Designing a minibinder against an Ilyobacter acetyltransferase

A protein surface that mixes acidic, basic and aromatic side chains poses a chemical problem: a charge placed to attract one neighbor may repel the next, and polar groups buried at the interface need partners to replace water. The site considered here, on the [ribosomal protein bS18]-alanine N-acetyltransferase from Ilyobacter, presented such a mixture.

Target sequence: MQIIQGMDTDNIEELYQLEKKYFPGNYYSRDSLFKMLENSRYYFWGVWKKERLIGYVILLDSIDIFEIIKIAVNTSCRNQGIGEKMLRTILQNVEKNIHLEVRESNLAAIKLYEKMGFKNLFKRKDYYGDTGEDALVMALSKQ

The starting binder had 63 residues, arranged in three helices with a long loop between the second and third.

Starting sequence: MLEEMLKIIKEEFKKQGPEMTPEQRIALLQSAFRRLDRVLKGDPVEDGEKDPFLQRLVEAARQ

Each mutant was made from, and compared with, the best design so far, called the reference. All structures and effects on binding were computed from a model's assessment of the interface, and none was measured.

1. D47G+R62S was predicted to be tolerated, and the reference stayed unchanged. In the binder's loop, D47 had rested against target Y27 and shared a backbone hydrogen bond with it, whereas glycine only grazed that region. Binder position 62, in helix 3, made no lasting contact with either side chain.

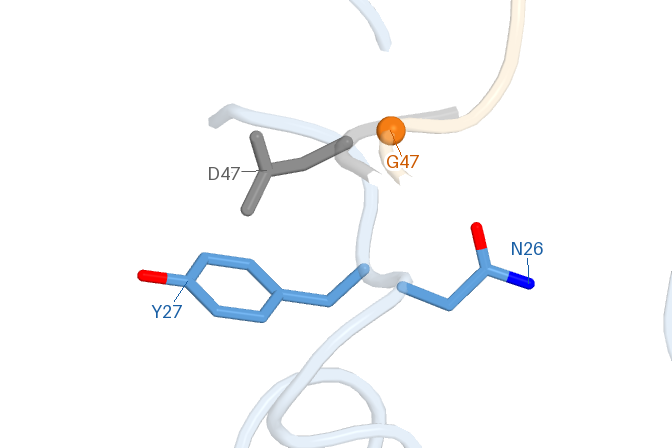
D47G near target N26 and Y27, with the old side chain in gray, the new one in orange and target residues in blue. The close-ups each come from a single predicted structure, whose polar contacts are dashed; the text goes by what most predictions agree on, which may be fewer bonds.

2. S31Q was predicted to improve binding and became the reference. The serine in helix 2 had scarcely reached target E101, but glutamine hydrogen-bonded to both E101 and R124. Its longer side chain ends in an amide that can donate and accept hydrogen bonds, which probably suited a position between opposite charges.

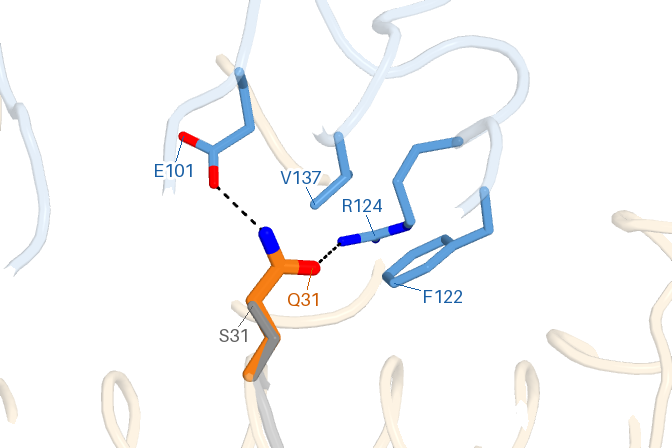
S31Q with target E101, F122, R124 and V137.

3. D47N ranked lower and was dropped. This loop residue traded its backbone bond with target Y27 for a bond to the backbone of Y127 and contact with Y128. Binder R35 also lost its salt bridges to target E67 and E101, so the cost may have come from a wider rearrangement.

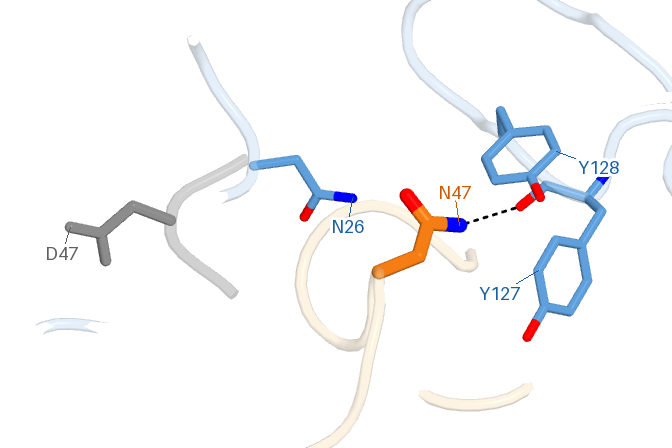
D47N with target N26, Y127 and Y128, the old binder overlaid on the new pose.

4. With E12R+Q16F, predicted binding was weaker. In helix 1, a salt bridge to target R124 gave way to a close pairing of positive charges, although the new arginine bonded to the backbone of target K125. Phenylalanine still touched K125 but lacked the glutamine's hydrogen bonds. Either mutation could have been responsible, and neither was kept.

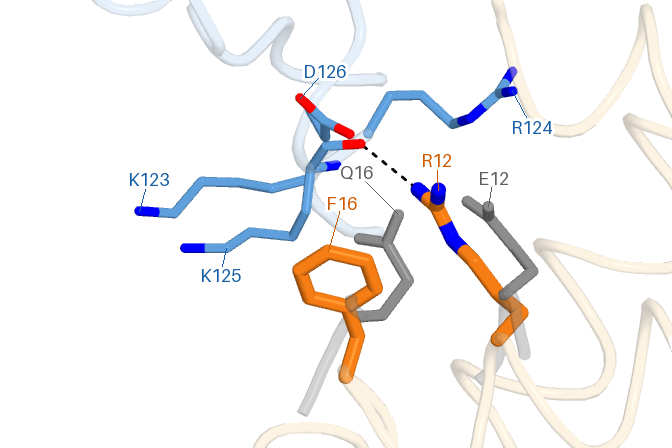
E12R and Q16F with target K123, R124, K125 and D126.

5. K50R made little predicted difference and was not adopted. Arginine lay against target Y127 and Y128 as the loop lysine had, consistent with an exchange between long, basic side chains.

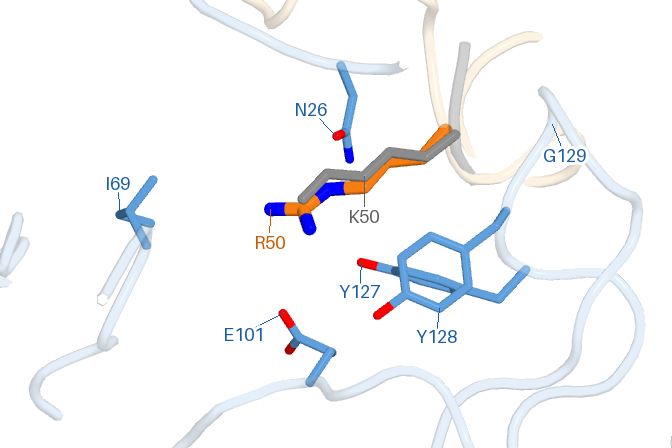
K50R with nearby target residues, including N26, Y127 and Y128.

6. Q31D was expected to hurt and was discarded. The hydrogen bonds to target E101 and R124 disappeared, and the new carboxylate sat near target E67 and E101. Repulsion probably added to the cost of the lost bonds.

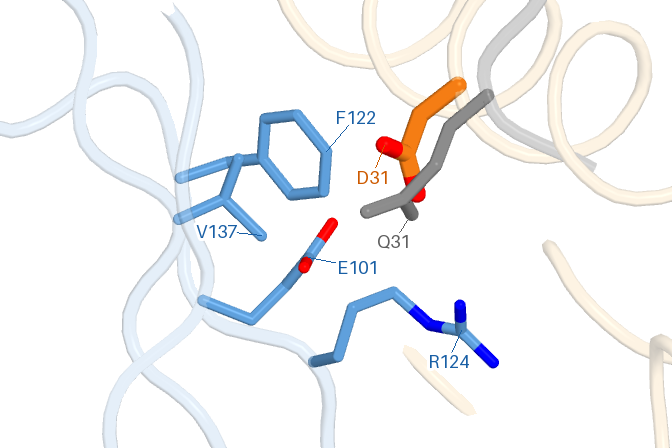
Q31D with target E101, F122, R124 and V137.

7. E19D+D51L was predicted to impair binding, so the reference stood. In the loop, leucine preserved contact with target Y127 but lost the backbone bond to it and the salt bridge to target R124. Binder E19, in helix 1, had only brushed target K125, making D51L the likelier cause, although it was not tested alone.

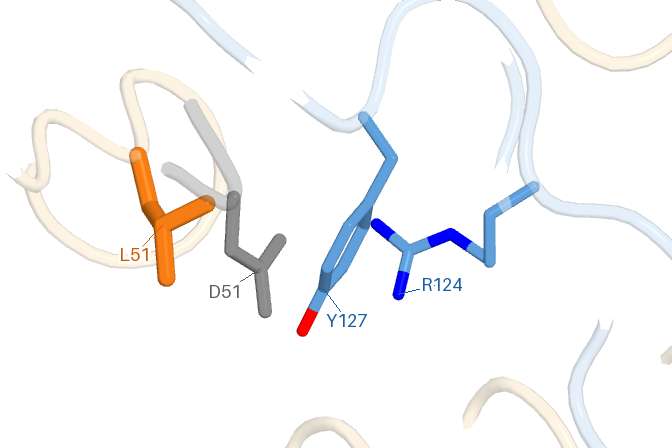
D51L with target R124 and Y127.

8. A27F+Q31F ranked below the reference and was set aside. On helix 2, F27 extended its contacts beyond target F122 to H99, L121 and V137, while F31 touched target E101, R124 and Y127 without the glutamine's hydrogen bonds. Binder Q24 also lost its bond to the target L121 backbone. The added surface apparently failed to repay the polar losses.

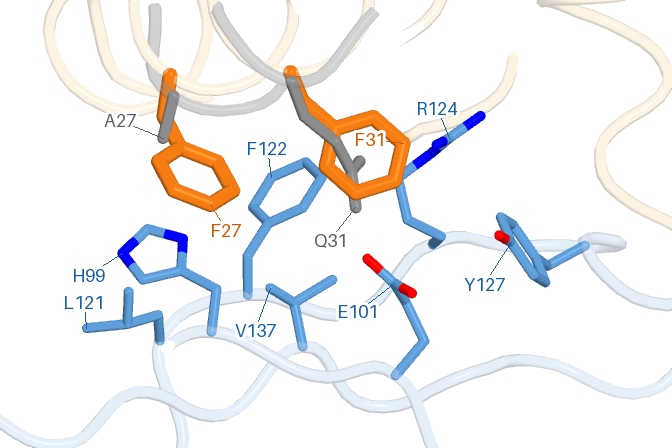
A27F and Q31F with target H99, E101, L121, F122, R124, Y127 and V137.

9. K50I was predicted to be tolerated but was not carried forward. Isoleucine maintained contact with target Y127 and Y128 and also reached N26, while binder D51 and P52 lost interactions with Y127. Since lysine, arginine and isoleucine ranked alike, the tyrosines seemed to require no positive charge here.

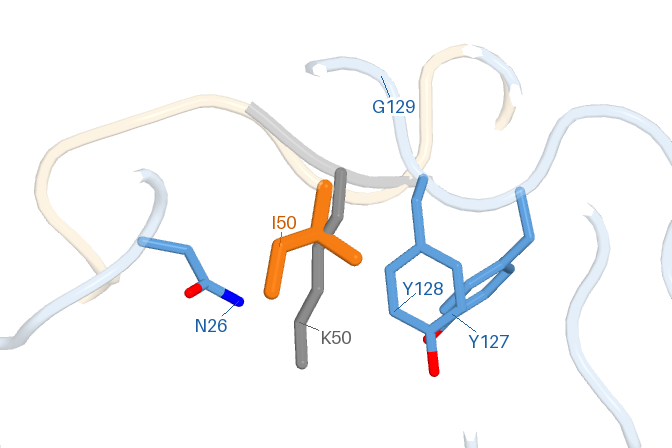
K50I with target N26, Y127, Y128 and G129.

10. D37A+D47N was predicted to be advantageous, and both mutations entered the reference. Position 37, in helix 2, had no persistent target contact before or after. This time binder N47 retained the backbone bond with target Y27 and lay against that residue. Because D47N alone had ranked lower, D37A appeared to make the difference in this pairing, though the contacts did not reveal how.

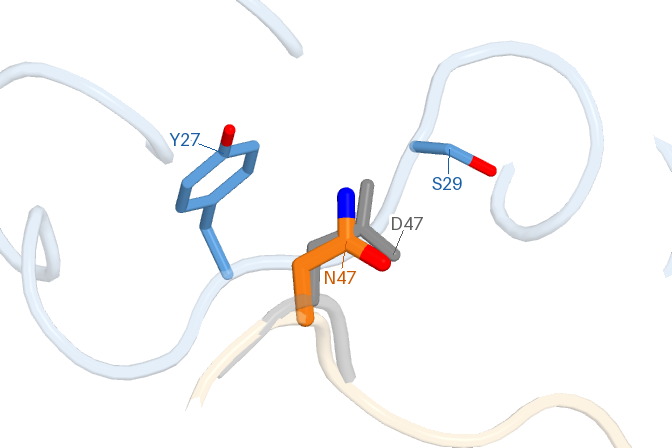
D47N with target Y27 and S29.

11. Predicted binding weakened with R35Q+D43E, which was rejected. In helix 2, glutamine kept the hydrogen bond to target Y127 but could not replace the arginine's salt bridges to target E67 and E101. The loop glutamate retained the aspartate's bonds to target R41 and Y42. Lost charge pairing was a plausible cause, but neighboring loop contacts also changed, so D43E could have contributed.

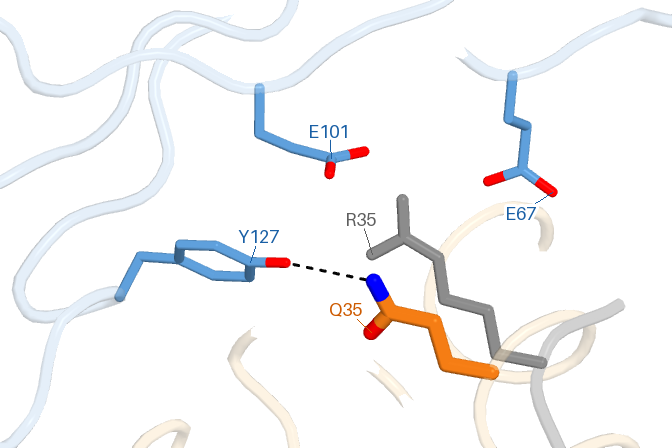
R35Q with target E67, E101 and Y127.

12. Q31H ranked lower, and glutamine stayed. Histidine hydrogen-bonded to target E101 and touched F122, Y127 and V137, but made no bond to R124. Together with the serine, aspartate and phenylalanine variants, this suggested that bridging E101 and R124 mattered more than filling space.

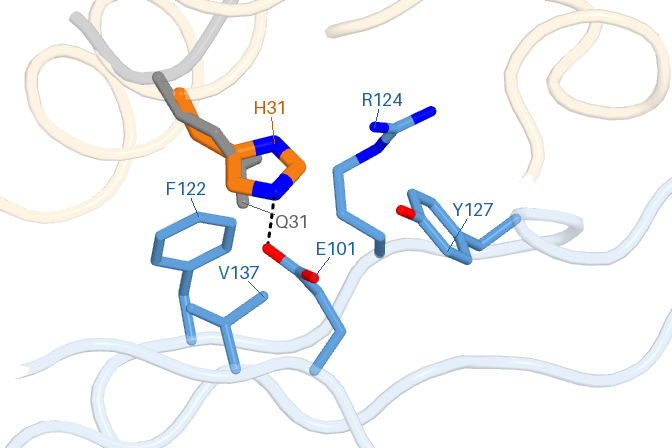
Q31H with target E101, F122, R124, Y127 and V137.

13. E49R left predicted binding about the same and was not retained. The loop residue exchanged a backbone bond with target G129 for a salt bridge to target E101, while binder E46 lost packing against target N26, Y28 and K70. The gains and losses may have canceled.

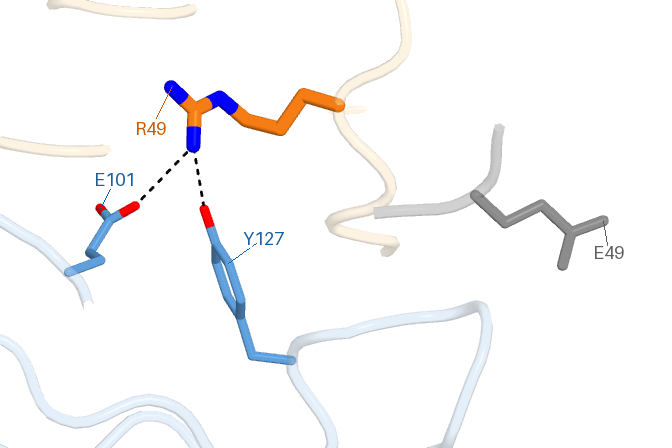
E49R with target E101 and Y127, the old binder overlaid on the new pose.

14. R38Q+P44D was predicted to be severely damaging and was discarded. In helix 2, glutamine kept a hydrogen bond to target S62 but lost the arginine's contact with L60 and salt bridge to E67. The loop proline had nestled against target S32 and M36, whereas aspartate only skimmed the surface. The binder also shifted on the target, and the effects of the two mutations could not be separated.

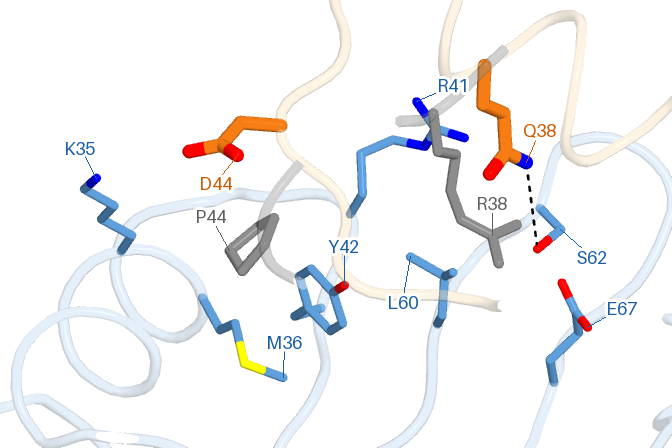
R38Q and P44D with target K35, M36, R41, Y42, L60, S62 and E67.

15. L28F gave stronger predicted binding and was carried forward. Like leucine, this helix 2 phenylalanine lay against target F122 and R124. Its flat ring may have fitted the aromatic and guanidinium groups better. Binder Q31 also gained contact with F122, and binder K15 formed a salt bridge to target D126.

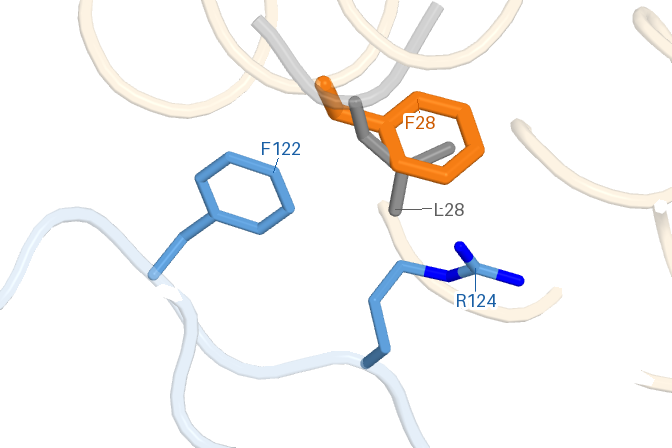
L28F with target F122 and R124.

16. M5L ranked far lower and was dropped. Neither side chain at this helix 1 position contacted the target consistently, so direct contacts offered no explanation. Salt bridges from binder E12 to target R124 and from binder R35 to target E67 and E101 were lost, perhaps through altered packing within the binder.

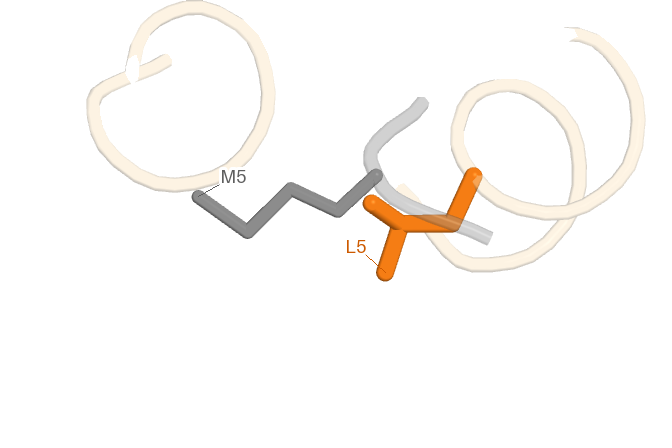
M5L, the old binder overlaid on the new pose, with no target residue near enough to draw.

17. D43E alone was predicted to impair binding greatly, and aspartate stayed. Glutamate preserved the salt bridge to target R41 and the hydrogen bond to Y42, but no longer lay against that tyrosine. Farther away, binder Q31 lost its bond to target R124, and binder R35 its bridge to target E67. The extra methylene may have displaced the loop enough to disturb the wider interface.

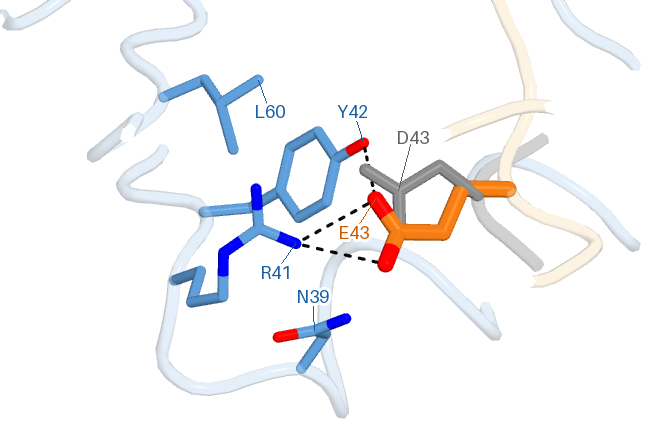
D43E with target N39, R41, Y42 and L60.

18. R38Y was expected to hurt and was not kept. From helix 2, tyrosine maintained contact with target L60 and hydrogen-bonded to S62 and E67, but could not form the salt bridge to E67. As with the earlier glutamine, a neutral side chain seemed a poor substitute for arginine.

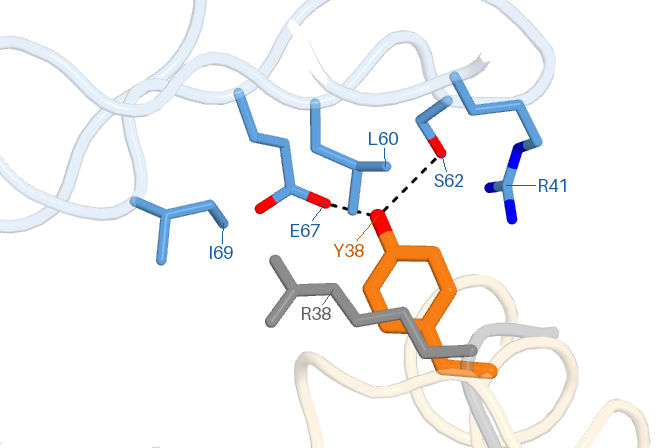
R38Y with target R41, L60, S62, E67 and I69.

The best design was mutant 15, carrying L28F+S31Q+D37A+D47N. It ranked far above the start, and its interface was predicted with confidence.

Final sequence: MLEEMLKIIKEEFKKQGPEMTPEQRIAFLQQAFRRLARVLKGDPVENGEKDPFLQRLVEAARQ

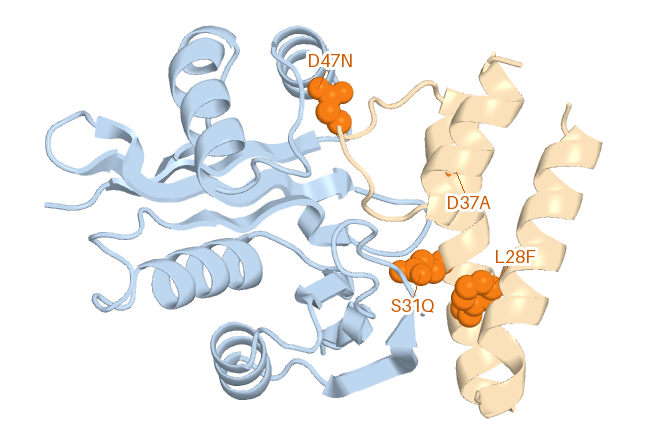
The final complex, with the target in pale blue, the binder in pale orange and side chains that differ from the start as orange spheres.

The predictions favored a binder whose helix 2 matched each patch of the target: aromatic F28 against target F122 and R124, the Q31 amide between target E101 and R124, and positive R35 and R38 facing the acidic patch around target E67. Evidence from paired mutations also supported acidic binder residues at 12 and 51, beside target R124.

In the binder's loop, the predictions favored the short acid D43 at target R41 and Y42 and, less certainly, P44 against target S32 and M36. Binder positions 49 and 50 tolerated change, while N47 was favored only alongside A37. The changes to avoid were those that introduced like-charge pairs or exchanged well-placed polar bonds for bulk, along with M5L and D43E, which looked conservative but carried large predicted costs.